# Reshaping a minibinder against a Helicobacter ribonuclease P protein

The target, the protein component of Helicobacter ribonuclease P: MKLDSLKTKLEFDFVYKNAKKFFYKHFILYALRISHHQPPHFRDKKILQSIQSRKAAIYLGFSISRKIGKANKRNLLKRRIKAIVYENSAHYEGLIFIFVAKDGATSLAFPMLKRDVLSAFTRAYDMLCFPSQKSSLKKRYECY

The starting binder: MRFKSEGQAQIFFVFVFDKFLKENGIDLSFEEKAELFDRYFEEFKEKGYARPGASYSEEEVLEFLRELYQ

The two are predicted to dock like this:
């Protein structure tokens, strides 16, 4: 399994525009499934094709303001989230994630961070891969 | 703040939205938060507030949220 990053402002904006959102106390997860269905707009299709050309199973982006913590703490947070994603990647193919850190994220104990990150991934996977089972969530989160 | 993209505006908006919910004691599930956010941000976009070059403060976004919430 290959893990890669989002690279450009256009890629981040594309994900923000199209992704499902999962709100947690210390972060927000944006999650989008790469699908064989064409996006509604040609420019969005081109951005998605650019991402897909890198041939990763999972793409990971981070939005971590300097106000959240010092550089070493922000880098530790990224490394911890990457590790959690890597350890659980066998279930998460064809997905793009952006983690938006909120106040306190860099101070969160690792077991609590892991619990919340895994919870967010599980919910994102269920909604993106099995949306017909979720009547209350089917509208805006059927983005495959 | 002056935004260079809709994505930058959305990130600012989501932080203020989260603060709004907390300060008003609004307790929503993950799914309810996402649905409400998407509805409110769509309204924000329809007013043209999320366009590149737009500028507003946290307090202006809070006031916008108060009007929609009622």

The site centered on a strand surface carrying target F23, I28, Y30 and V100, bordered by Y16 and charged residues such as D13, K21 and K102. The binder met it mainly with its first two helices. All structures and binding outcomes here are computer predictions, not measurements. Each trial was compared with the best design up to that point, called the parent sequence.

Trial 1. Q10V and E31F came together. In the binder's first helix, Q10 had hydrogen bonded to target Y30 and the backbone of target Y16, while E31 in the second helix had no lasting contact. With these changes introduced, the predicted affinity fell sharply. No reliable bound arrangement emerged. Valine cannot make glutamine's side-chain hydrogen bonds, a plausible cause, although E31F may have contributed.

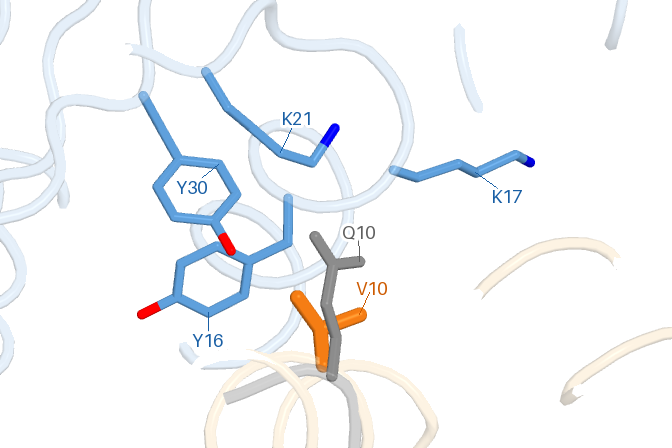
Q10V overlaid on the parent's pose near target Y16 and Y30, with the old side chain gray, the new one orange and target residues blue. Each close-up shows one of several predicted models, with close polar atoms joined by dashes; a bond that most other predictions lack is treated as absent in the text.

Trial 2. S5I replaced a loop serine that hydrogen bonded to target D13, and F30R replaced a second-helix ring resting against target R123. With both, the modelled association seemed to deteriorate badly, and the binder had no convincing placement. Losing the hydroxyl or bringing a positive charge close to the target's arginine could each have been responsible.

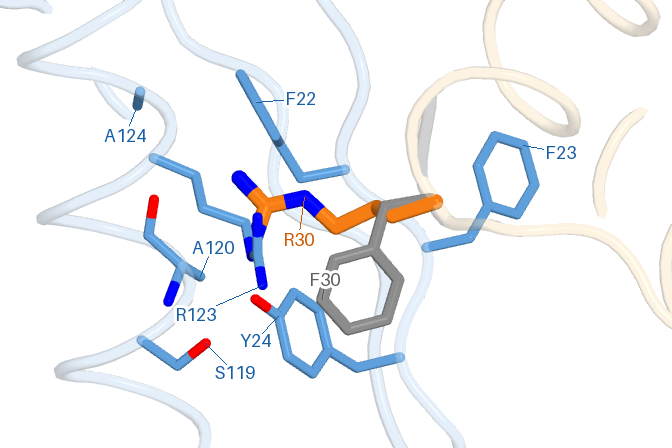
F30R overlaid on the parent's pose near target F22, F23 and R123.

Trial 3. F15W and F30Y enlarged two binder rings. F15 had lain against target V100, A101 and K102, and F30 against target R123. Introducing the pair left predicted affinity about the same. W15 instead touched target S65 and I68, while Y30 of the binder met target F23 and Y24. The new contacts may simply have offset the old, and neither change was kept.

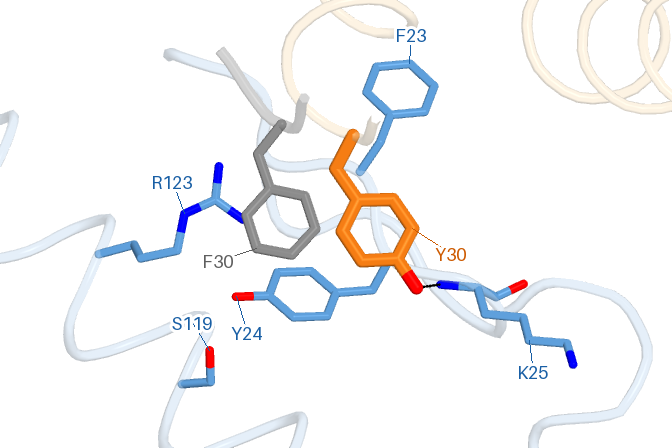
F30Y with target F23, Y24 and R123.

Trial 4. K33L and D38W altered the second helix, where K33 had leaned on target F23 and D38 had formed a salt bridge with target K21. With these introduced, computed affinity dropped steeply, leaving no dependable pose. Leucine could in principle mimic lysine's hydrocarbon stem. Exchanging a small acid for a bulky ring was more drastic, making D38W the likelier culprit.

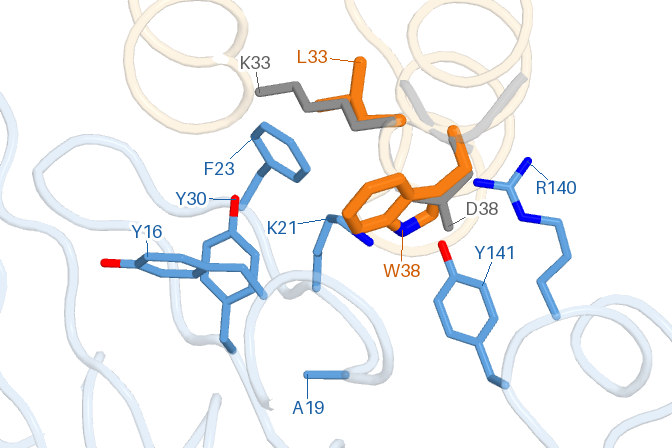
D38W and K33L overlaid on the parent's pose near target K21 and F23.

Trial 5. A34R lengthened a residue that only grazed target K21 and F23, and D38V removed the acid paired with target K21. The predicted association seemed to weaken greatly, and the complex could not be modelled with confidence. Together the changes made this face more positive beside the target's lysines, which may have been unfavorable.

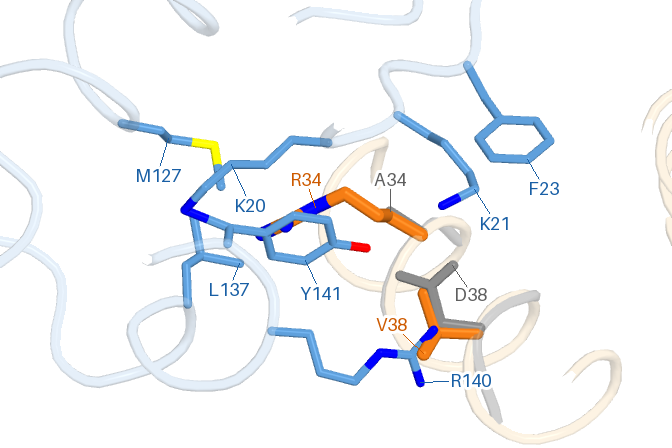
A34R and D38V overlaid on the parent's pose near target K20, K21 and F23.

Trial 6. E42S shortened a second-helix glutamate that had no regular partner on the target. Introducing it left predicted affinity essentially unchanged. The serine found no partner either, suggesting that this position lay outside the interface. The starting design remained the parent sequence.

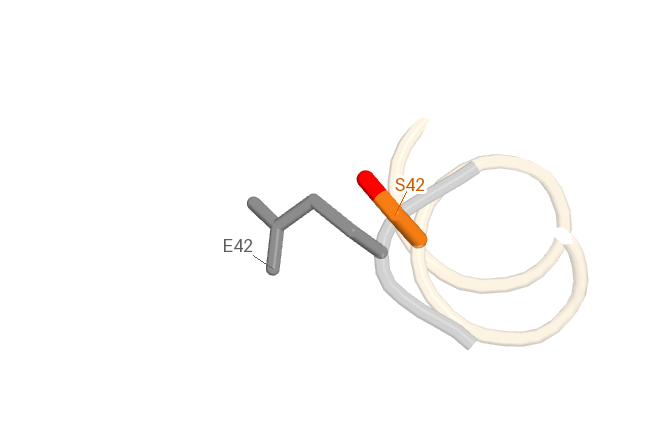
E42S, with no target residue close enough to be drawn.

Trial 7. Q10N shortened by one carbon the amide that bonded to target Y30 and the backbone of target Y16. With it introduced, predicted affinity rose substantially. N10 kept both hydrogen bonds and also nestled against target Y16. Binder E6, V14 and D18 gained contacts with target K17, Y30 and F23, respectively, although F15 left target K102 and the D38 salt bridge disappeared. The shorter amide probably let the first helix sit more snugly. Q10N entered the parent sequence.

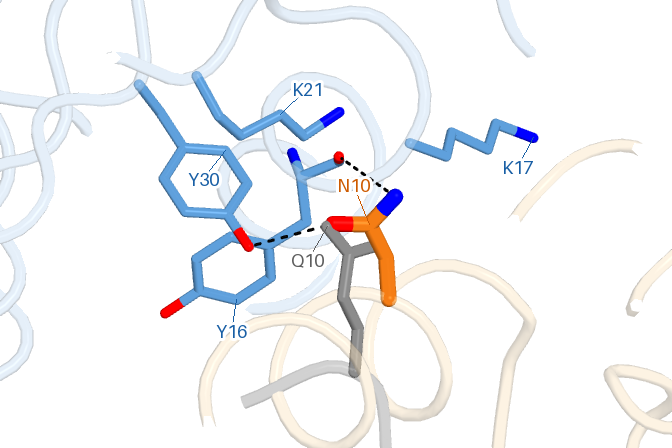
Q10N with target Y16, K17 and Y30.

Trial 8. G7S added a side chain where the first helix skimmed target D13 and Y16. The modelled association seemed to deteriorate severely. S7 touched both residues and hydrogen bonded to the D13 backbone, and binder E35 gained a salt bridge with target K20. However, binder S5 lost its bond to target D13, N10 its packing on target Y16, and I11 its contact with target Y30. Even serine may have been enough to wedge the helix away.

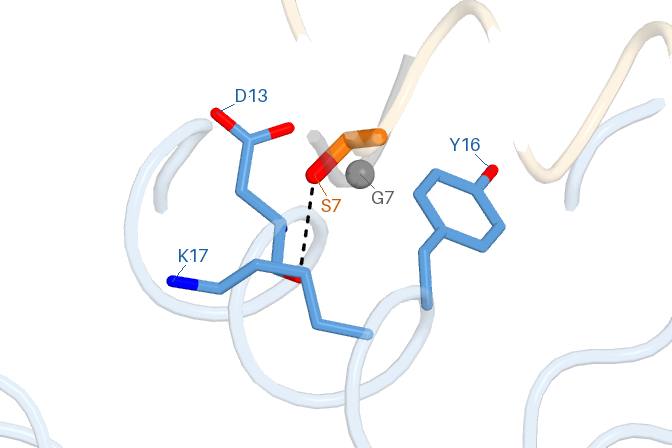
G7S with target D13, Y16 and K17.

Trial 9. F15L trimmed a ring that now touched only target V100, and A34N added an amide where alanine had come to rest on target M127. Introducing them increased predicted affinity. L15 still met target V100, while N34 lay against target K20 and K21 and hydrogen bonded to the K21 backbone. Binder F30 gained target K20 and F22, and G7's backbone bonded to target D13, though N10's bond to target Y16 lapsed. N34's new bond is an appealing explanation, but neither change was tested alone. Both were carried forward.

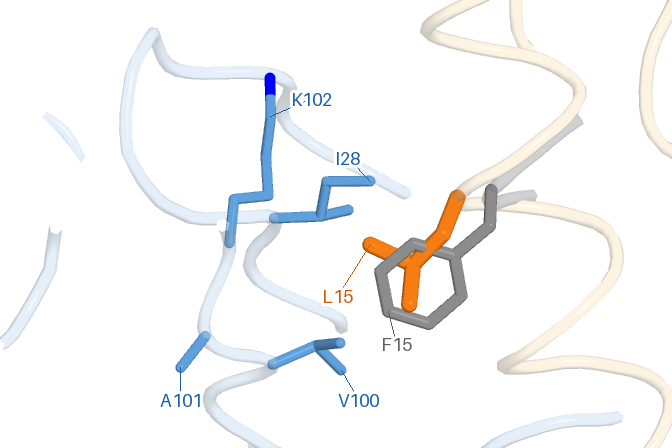
F15L with target I28, V100 and K102.

Trial 10. D18V and K33M removed two charges. D18 had touched target F23 and I28 while forming a salt bridge with target K102, and K33 had rested on target F23. With both introduced, computed affinity fell a long way. V18 retained only target F23, M33 kept the lysine's contact, and binder F17 lost its hold on that ring. The missing salt bridge was a likely cost, though the pairing left this unproven.

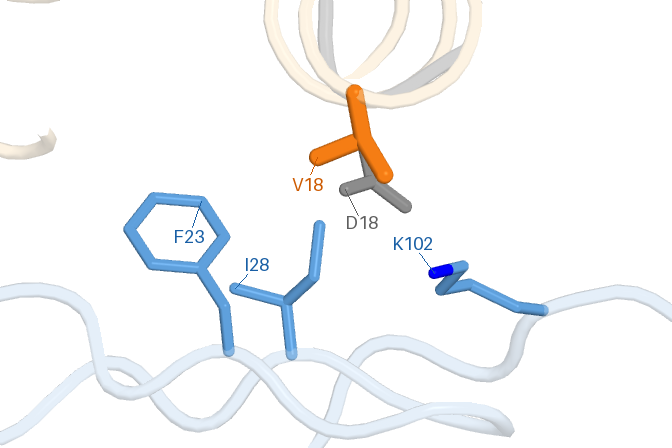
D18V with target F23, I28 and K102.

Trial 11. K33I put a branched hydrocarbon in place of the lysine lying on target F23. The predicted association seemed to hold. I33 touched the same ring, although binder G7 lost its backbone bond to target D13. The contact apparently depended on lysine's nonpolar stem more than its charge. The parent sequence kept K33.

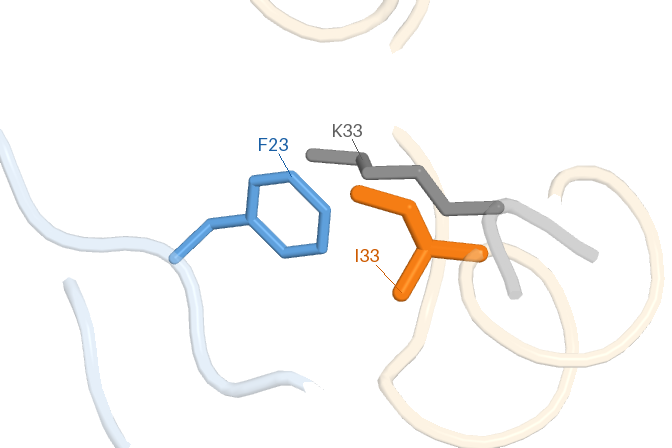
K33I with target F23.

Trial 12. N10F replaced the asparagine that sat against target Y16 and hydrogen bonded to target Y30. Introducing it greatly decreased predicted affinity. F10 still touched target Y16, but the hydrogen bond was gone and binder L15 lost target V100. A large ring probably could not substitute for a compact polar group here, despite the aromatic neighbors.

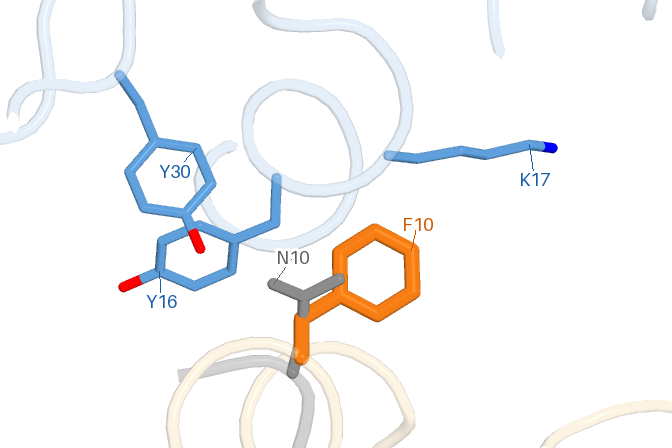
N10F with target Y16 and Y30.

Trial 13. I11V shortened a first-helix residue set against target Y16 and V100, and S55N altered a strand position with no persistent target contact. With these introduced, predicted affinity rose. V11 kept the same partners and N55 gained none, so the contacts did not explain the improvement. A better fit for valine or an indirect effect of N55 was possible. Both joined the parent sequence.

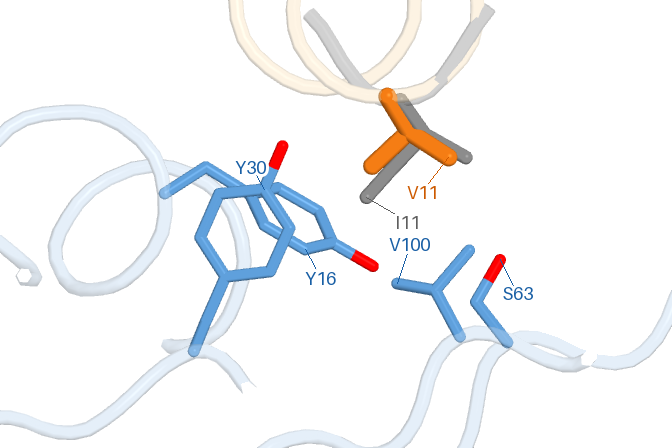
I11V with target Y16, Y30 and V100.

Trial 14. V14L enlarged the binder residue nested among target F23, I28 and Y30. The modelled association seemed to stay about level. L14 kept those partners and reached target K21, while binder V11 picked up target Y30. The patch apparently had room for leucine but gained little from it, and valine stayed.

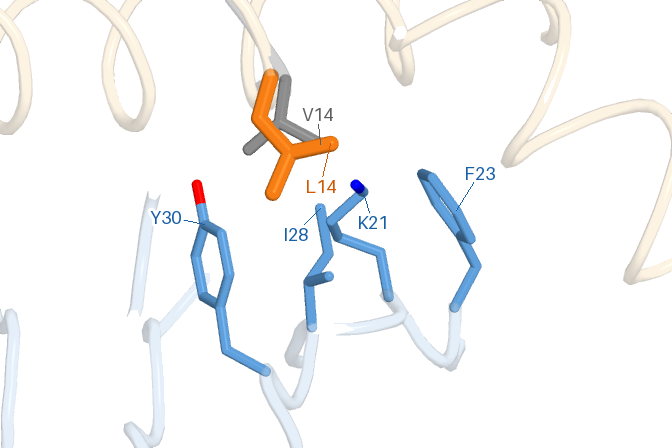
V14L with target K21, F23, I28 and Y30.

Trial 15. F17I removed a first-helix ring that touched target F23. N34H replaced the amide lying against target K20 and K21 and bonding to the K21 backbone. Introducing the pair lowered predicted affinity markedly. I17 made no sustained contact, while H34 preserved the hydrogen bond but packed only against target K20. Binder D18 also lost target I28, and F30 lost target K20. Poorer coverage of F23 or an awkward fit for histidine could explain the decline.

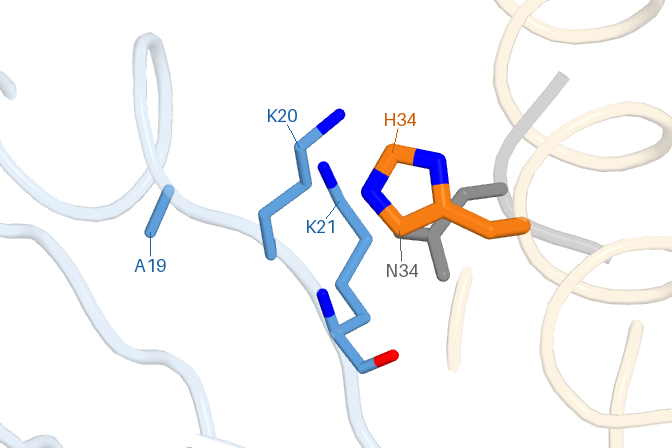
N34H with target A19, K20 and K21.

Trial 16. K33L, this time alone, replaced the lysine resting on target F23. With it introduced, computed affinity held steady. L33 kept that contact, and binder F30 traded target K20 and M127 for F23 and Y24. This tolerance pointed toward D38W as the problem in trial 4, although the parent sequence had since changed. Leucine was not adopted.

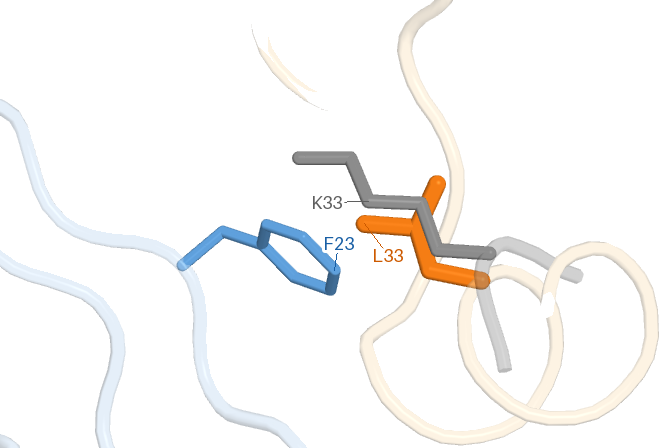
K33L with target F23.

Trial 17. E31W placed a large ring at a second-helix position that had no stable contact. The predicted association seemed much as before. W31 reached target K20 and M127, but this extra packing, perhaps too exposed to add much, brought no clear benefit. The parent sequence kept its glutamate.

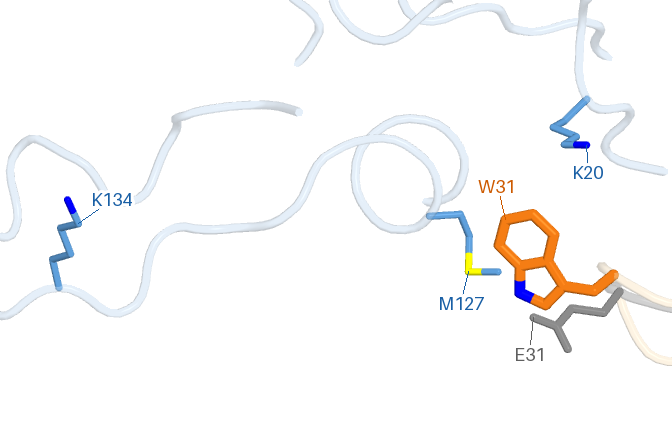
E31W with target K20, M127 and K134.

Trial 18. K4Q changed a loop residue that brushed target K9. N10F removed the amide that, in this parent sequence, packed against target Y16 and bonded to both its backbone and target Y30. Introducing them sharply decreased predicted affinity. Q4 remained marginal, F10 kept only the packing, and binder D18 lost target I28. Given trial 12, N10F was the probable cause.

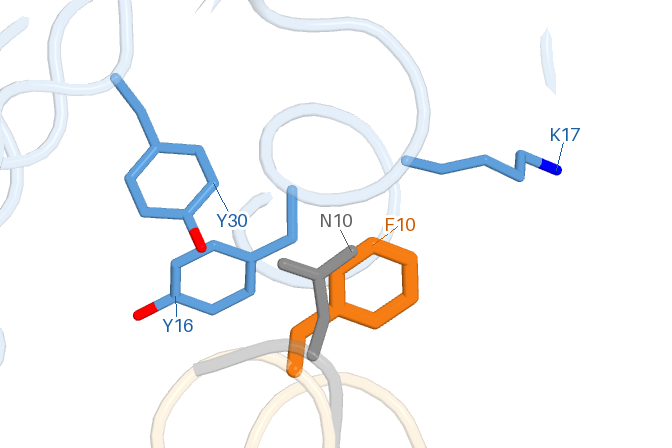
N10F with target Y16, K17 and Y30.

The best design overall came from trial 13 and carried Q10N, I11V, F15L, A34N and S55N. Its interface was modelled with confidence, and its predicted binding was far better than the starting binder's.

The final sequence: MRFKSEGQANVFFVLVFDKFLKENGIDLSFEEKNELFDRYFEEFKEKGYARPGANYSEEEVLEFLRELYQ

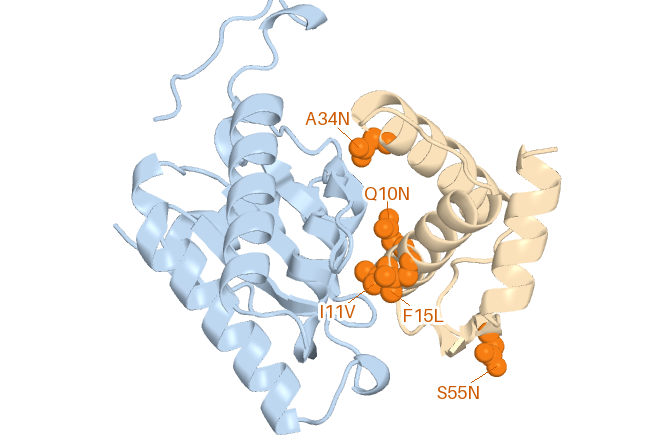
The final complex, with the target pale blue, the binder pale orange and the changed side chains as orange spheres.

For this target, the predictions favor a closely seated first helix with a short amide at binder position 10, hydrogen bonding to target Y30 and the backbone of target Y16. They favor glycine at position 7, and the best design retained S5 to bond with target D13. Modest nonpolar side chains suited the rest of that face: valine at 11 against target Y16 and V100, valine or leucine at 14 among target F23, I28 and Y30, and leucine at 15 on target V100.

Around target F23, the predictions support keeping binder F17, while position 33 accepted lysine, isoleucine or leucine. Binder F30 covered target K20, F22 and M127, N34 bonded to the backbone of target K21, and acids at 18 and 38 paired with target K102 and K21. The evidence for F17, F30, N34 and both acids came from paired changes, so their individual importance is less certain.

The predictions argue against adding bulk at position 7, putting hydrophobic residues at 10, replacing those acids with nonpolar groups, or placing arginine near the target's basic residues. Larger side chains at 14 and 31 added contacts without improving predicted binding.